# Reading mutations at a minibinder's interface with RsbRD

The surface covered here is a stretch of helices and loops where nonpolar side chains lie among charged ones. It belongs to an RsbT co-antagonist protein RsbRD N-terminal domain-containing protein from unclassified Desulfobacterales, and its partner is a 69-residue minibinder. All structures and binding outcomes below are computed predictions, and none comes from an assay.

Target: MELDELNQLLRKRKKDLVEKWFHSVIETYPADGSRFFAGSRDPFTNPVGNTFRKELSELFDRLMDAGENDPLQIGTCLDPMIRIRAVQNFLPSQAIGFMFDFKKILRQDLGDTLQSPGFQDAFVKLEERIDAFGLIAFNNYMQCREKIYQLKTDDIRERTFRAFQRAGLVHEITQDKTEPENYH

Starting binder: MRYLSLPTITRSQAQRLLRRARRFGLVPPDSEVDEDDDEFEFFSFRIGGLEFVVDENEDGEFDLEFFVN

Backbone model:
Amino acid sequence: MELDELNQLLRKRKKDLVEKWFHSVIETYPADGSRFFAGSRDPFTNPVGNTFRKELSELFDRLMDAGENDPLQIGTCLDPMIRIRAVQNFLPSQAIGFMFDFKKILRQDLGDTLQSPGFQDAFVKLEERIDAFGLIAFNNYMQCREKIYQLKTDDIRERTFRAFQRAGLVHEITQDKTEPENYH
Amino acid sequence: MRYLSLPTITRSQAQRLLRRARRFGLVPPDSEVDEDDDEFEFFSFRIGGLEFVVDENEDGEFDLEFFVN
């Protein structure tokens, strides 16, 4: 009951909370990126900023849903943001830290509301859900990094093989050049 | 190399993105630009550590892609 009341309270503040969450993601970028990605809500003049806002809004709704969360659904929701952030040269903590930053945003917004023991217990359960989503985000991030490293490895092998061909050194390796299946 | 594709966009939508990228100084002005700005087939820019590539496809729409270097 207290968790449902807490979630209903937070839903009333969704726009403000998601906007704060969005800006916490934007803060990980240098100033030119921050200004560009935050500066327009038009999905066509700011597709990256629009993607972040849309996915954070959906993640908010999933966090506030008292029902069981399917890890595959959460992973699908996280995927567009995580794929964009995995392209960049972030540490893992920088790339997915926005998930855990949301706990701080929620605590600051709730303020004295959390002095009620019932709401404290409810907030602990919400923090556990955020942590679970954070672990899913970490799994998605690692899969993206593995894919990127596989693409780079495949490129290096192709260039190395072509260099050996040009030099006339392809001789004892007759294996198929087919690469292992890349994961998405 | 291509890593992520976003949904395709129309020429009008790509024009708005190009104008915004030019306002940010990310794409140099083309001396041959038509007044209505309809003549481009391709542009790219880098912002926030991401390389955006916008390229006209066979259907006359534009593919919007990120590349990994």

Each mutant is made from, and compared with, the best design so far, called the incumbent. Mutations always refer to the binder.

## R20G

Problem: R20, in the binder's helix, rests against target F36 and T45 and hydrogen-bonds to their backbones. What happens without its side chain?

Solution: The mutant is predicted to bind much more weakly, and no reliable complex emerges. Glycine cannot supply those contacts and may also loosen the helix.

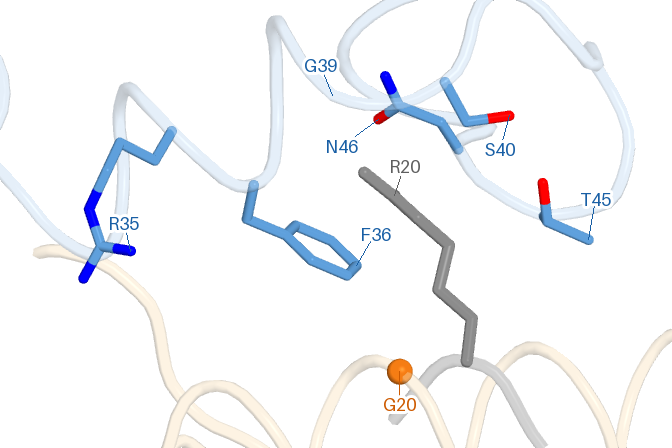
R20G near target F36 and T45, with the old side chain gray, the new residue orange and the target's residues blue. Dashes in these pictures mark polar contacts in a single prediction; the text follows the consensus of the predictions, so the two can differ.

## R20N/F24R/I47V/V68T

Problem: Binder R20, F24 and I47 surround target F36, while binder V68 meets target V87 and I148. How does changing all four play out?

Solution: A much weaker binder is expected, with no dependable pose. Lost nonpolar contact is a plausible cause, but no single mutation can be blamed.

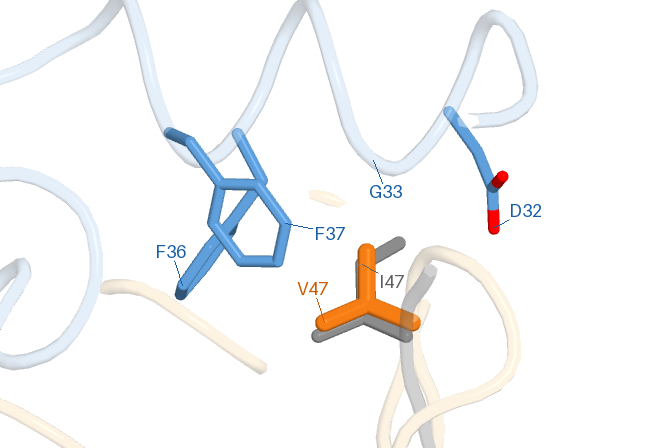
I47V beside target D32, G33, F36 and F37.

## Y3S/L6F/I9E/F24N

Problem: Binder Y3 lies against target R83, V87 and I148. Binder L6 grazes target P47, binder I9 meets target F44, and binder F24 covers target R35 and F36. What follows from these substitutions?

Solution: The mutant is predicted to bind far more weakly, and its placement is uncertain. Three packing residues become smaller or more polar, which may strip several patches at once.

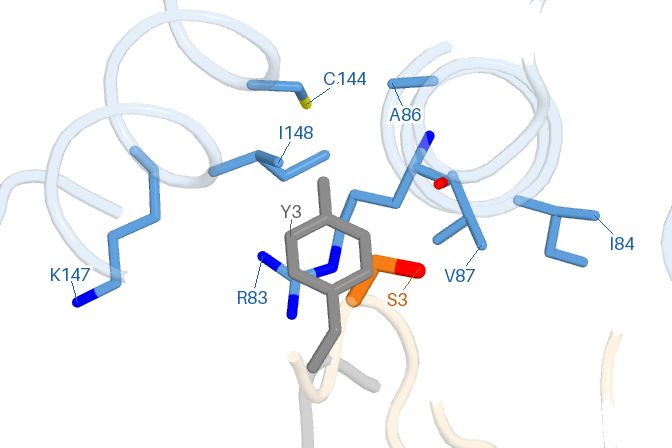
Y3S near target R83, V87 and I148, with the mutant laid onto the earlier design's pose.

## L17V/R20W/F45L/F66V

Problem: Binder L17, R20 and F45 contact target T45, F36 or both, and binder F66 touches target V48 and I84. How does a different nonpolar set fare?

Solution: This is expected to be a much weaker binder, with no convincing pose. Tryptophan probably cannot reproduce arginine's hydrogen bonds, though the other mutations may contribute.

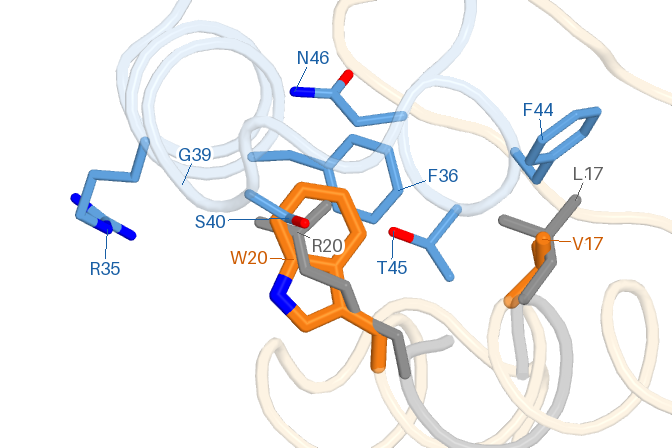
R20W and L17V near target F36, F44 and T45.

## L4F

Problem: L4, on the binder's first strand, sits against target R83 and I84. What does an aromatic ring do here?

Solution: The mutant is predicted to bind more tightly and becomes the incumbent. F4 keeps both partners, while binder L50 loses target V87. The broader ring may cover the isoleucine and the arginine's hydrocarbon stem better.

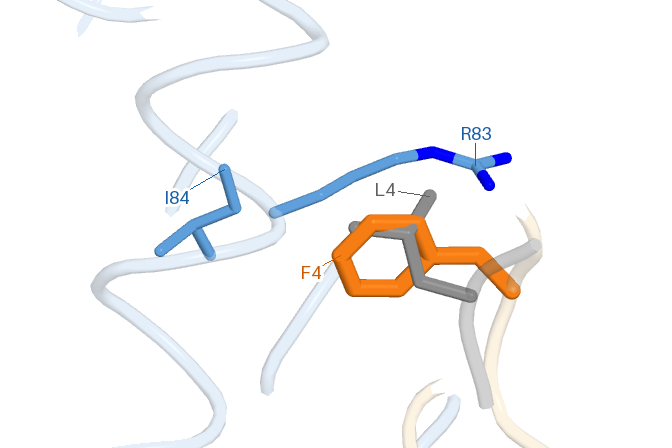
L4F beside target R83 and I84.

## F40E

Problem: Binder loop residue F40 has no lasting contact with the target. Does a negative charge there matter?

Solution: The mutant is predicted to bind about as tightly, so the incumbent stays. Some contacts shift elsewhere, but E40 also stays clear of the target, which probably explains the tolerance.

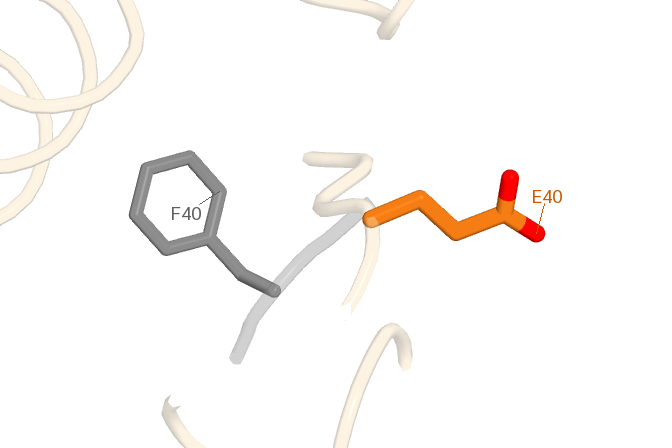
F40E, with the old binder laid onto the new pose and no target residue near enough to draw.

## I47V

Problem: I47, on the binder's second strand, touches target D32, G33, F36 and F37. What does removing one carbon do?

Solution: Predicted binding is essentially unchanged, and I47 is retained. Valine loses target G33 but keeps the rest, and binder G48 gains a backbone hydrogen bond to target D32. A slightly smaller branched residue seems sufficient.

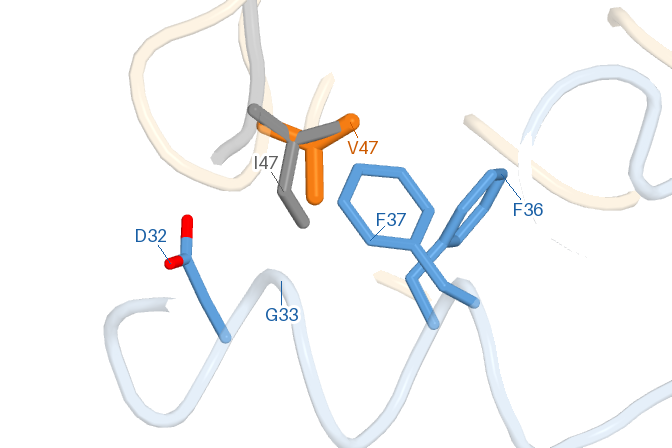
I47V against target D32, G33, F36 and F37.

## F4P

Problem: The incumbent's F4 contacts target R83 and I84. How does proline's ring compare?

Solution: The proline mutant is expected to be a much weaker binder. P4 only brushes target R83, and binder V68 loses target I148. Proline has little reach and lacks a backbone NH, so it may also distort the strand.

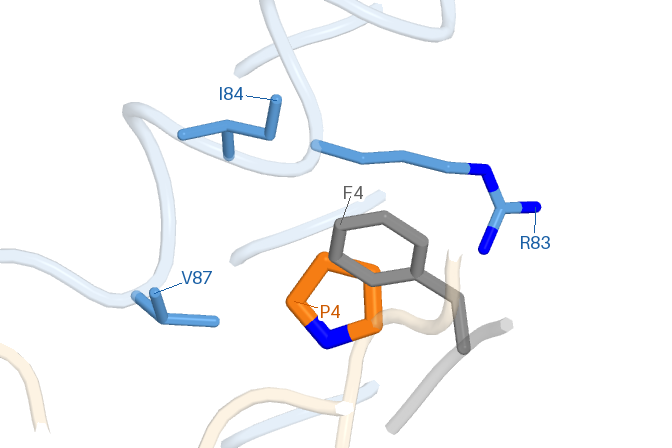
F4P near target R83, I84 and V87.

## Y3S

Problem: The incumbent's Y3 lies among target R83, V87, K147 and I148. What happens with serine as the only change?

Solution: It is predicted to bind far more weakly. S3 makes no steady contact, and binder M1 loses target L151, K152 and D155. The tyrosine ring apparently bridges two target helices and steadies the binder's N-terminus.

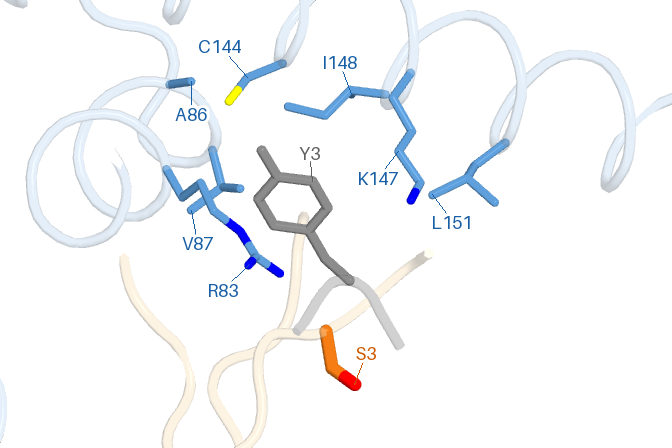
Y3S near target R83, V87, K147 and I148.

## L17M

Problem: L17, in the binder's helix, leans on target T45. What comes of a flexible methionine?

Solution: The mutant is expected to be an equally strong binder, and the incumbent stands. M17 touches target P47 instead, perhaps trading one small contact for another.

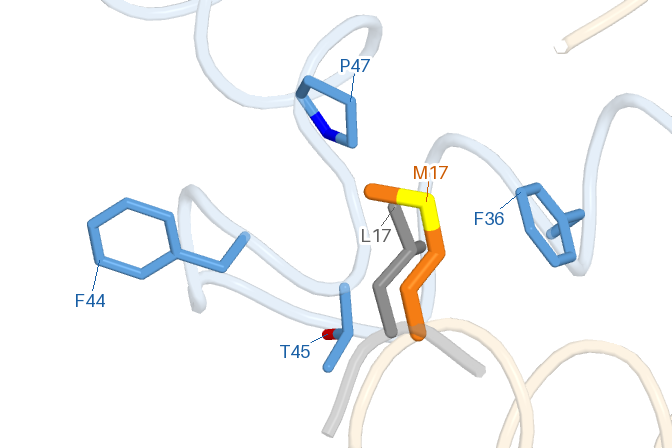
L17M near target T45 and P47.

## R20K

Problem: Binder R20 hydrogen-bonds to the backbone of target F36 and T45. Lysine carries the same charge, so how does it compare?

Solution: The mutant is predicted to bind more weakly. K20 keeps the same partners and hydrogen bonds, so these alone do not explain the result. Arginine's flat, multi-donor guanidinium may suit the site better.

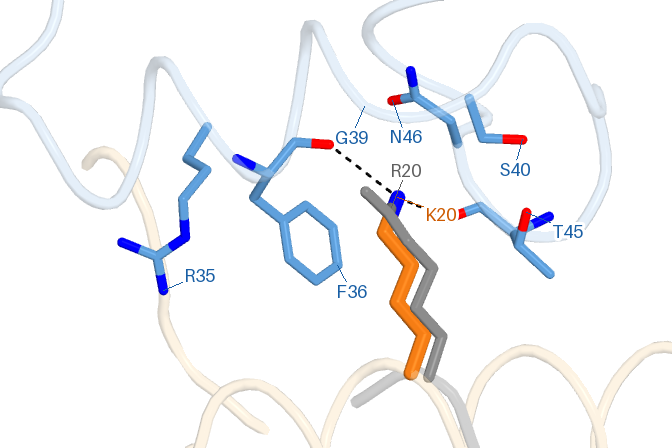
R20K beside target F36 and T45.

## Q13H

Problem: Q13, in the binder's helix, rests on target F44. What is histidine's effect?

Solution: A weaker binder is expected. H13 still meets target F44, while binder L6 gains target P47 and binder V68 loses target V87. These shifts offer no clear explanation.

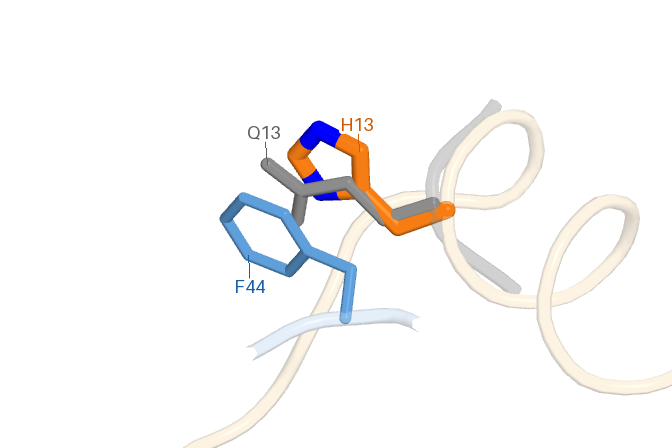
Q13H beside target F44.

## L6F/I9E/F40E/F67I

Problem: Binder L6 skims target P47 and T51, and binder F67 skims target V87. Binder I9 contacts target F44, while binder F40 has no steady partner. What does this combination do?

Solution: The mutant is predicted to bind much more weakly and has no trustworthy pose. F40E was neutral alone. Placing a charge beside target F44 through I9E is a possible cause, though untested by itself.

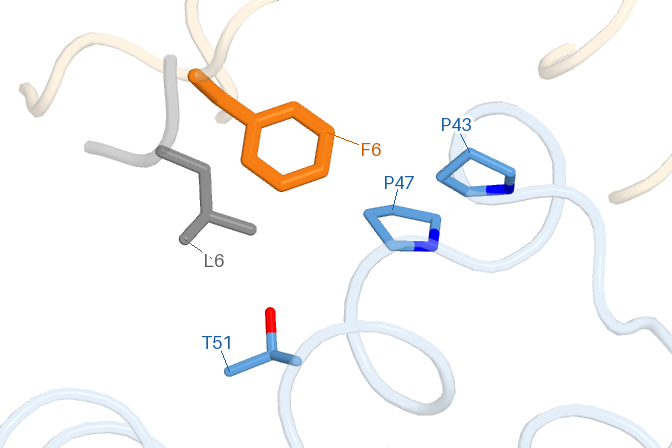
L6F near target P43, P47 and T51, with the mutant laid onto the earlier design's pose.

## Q13V/R20Q/F24L/G49E

Problem: Binder Q13, R20 and F24 line target F44, T45, F36 and R35, while binder G49 lightly touches target V87 and Q88. How do these replacements fare?

Solution: The result is expected to be a far weaker binder, with its position unresolved. Losing R20 fits the earlier pattern, but the four effects cannot be separated.

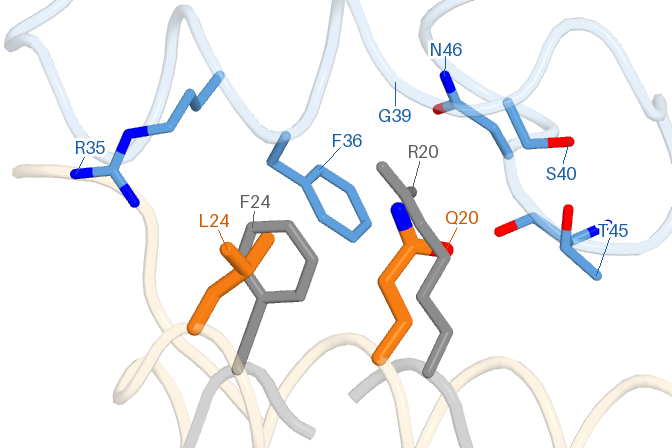
R20Q and F24L near target R35, F36 and T45.

## F66I

Problem: F66, on the binder's fourth strand, contacts target V48. What does a smaller, branched side chain do?

Solution: This mutant is expected to be a stronger binder and becomes the incumbent, carrying L4F with it. I66 only grazes target I84 and V87, but binder Y3 gains a hydrogen bond to target R83's backbone and binder L6 settles against target P47. Less bulk may let the sheet seat better.

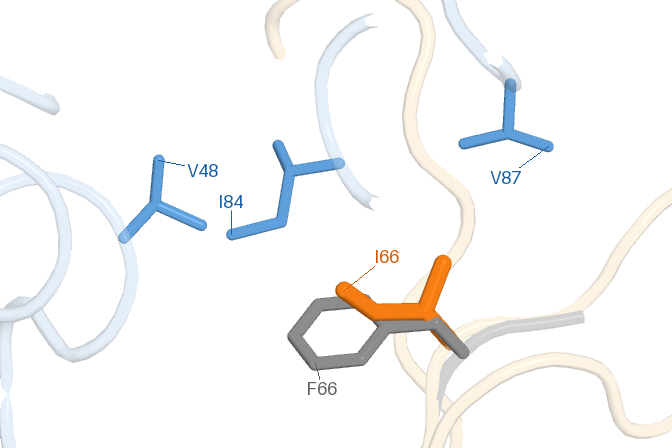
F66I near target V48, I84 and V87.

## L6F/L50I/I66V/N69R

Problem: Binder L6 contacts target P47, and binder L50 contacts target I84 and Q88. Binder I66 brushes target I84 and V87, and binder N69 brushes target K152. What results from changing them together?

Solution: The mutant is predicted to bind more tightly, and all four mutations enter the incumbent. F6 reaches target P47 and I84, I50 keeps only target Q88, V66 rests on target V87, and R69 remains peripheral. Nonpolar bulk may be better distributed, though no single mutation earns the credit.

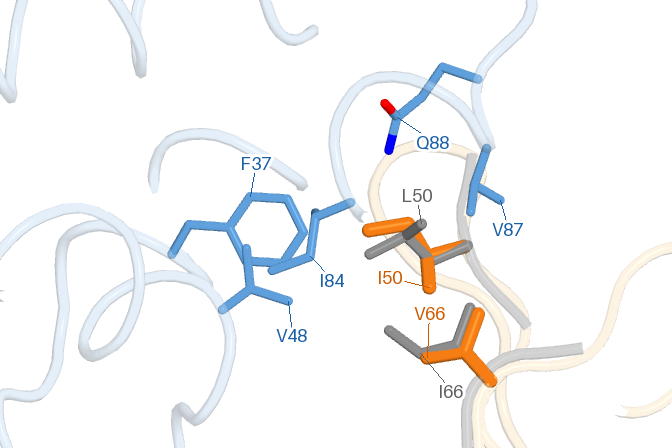
L50I and I66V near target I84, V87 and Q88.

## R69Q

Problem: R69, the binder's C-terminal residue, only grazes target K152. Does removing its positive charge matter?

Solution: The mutant is predicted to bind about equally well, so R69 stays. Q69 is just as marginal a contact, suggesting that side-chain charge counts for little here.

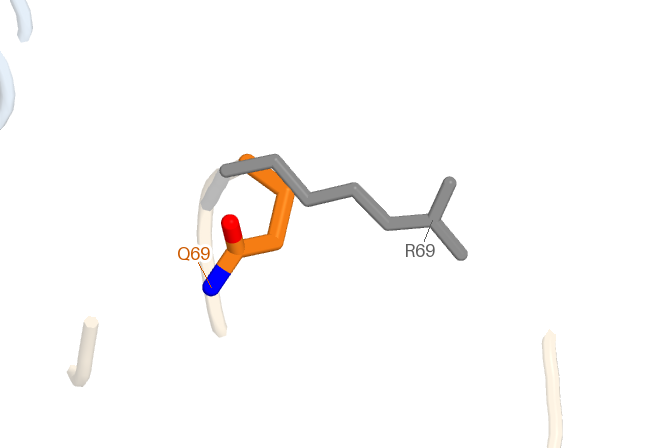
R69Q, with no target residue near enough to draw.

## What the target asks of a binder

The best design overall carries L4F/L6F/L50I/F66V/N69R. Its modelled interface is confident, and it is predicted to bind far more tightly than the starting binder.

Final binder: MRYFSFPTITRSQAQRLLRRARRFGLVPPDSEVDEDDDEFEFFSFRIGGIEFVVDENEDGEFDLEVFVR

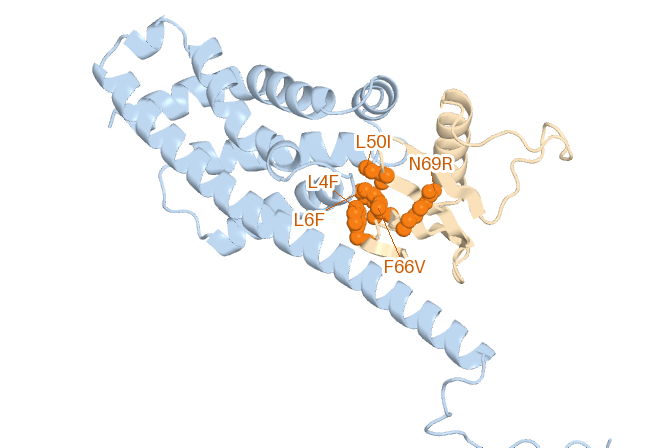
The final complex, with the target pale blue, the binder pale orange and side chains that differ from the start as orange spheres.

The predictions favor aromatic residues at binder positions 3 and 4: tyrosine spanning target R83, V87 and I148, and phenylalanine over target R83 and I84. Nearby, they favor a smaller branched residue at binder position 66. Binder F6 and I50 suit this arrangement, although their support comes only from a combined mutant.

At target F36 and T45, the predictions favor arginine at binder position 20, where even lysine falls short. Binder F24, L26, F45 and I47 provide nonpolar cover for target F36. Binder I9 and Q13 meet target F44, and binder R16 forms a salt bridge with target D42, though that bridge was never tested.

Binder positions 17, 40, 47 and 69 tolerate the single changes tried. The predictions argue against serine at position 3, proline at 4, histidine at 13, and replacing R20.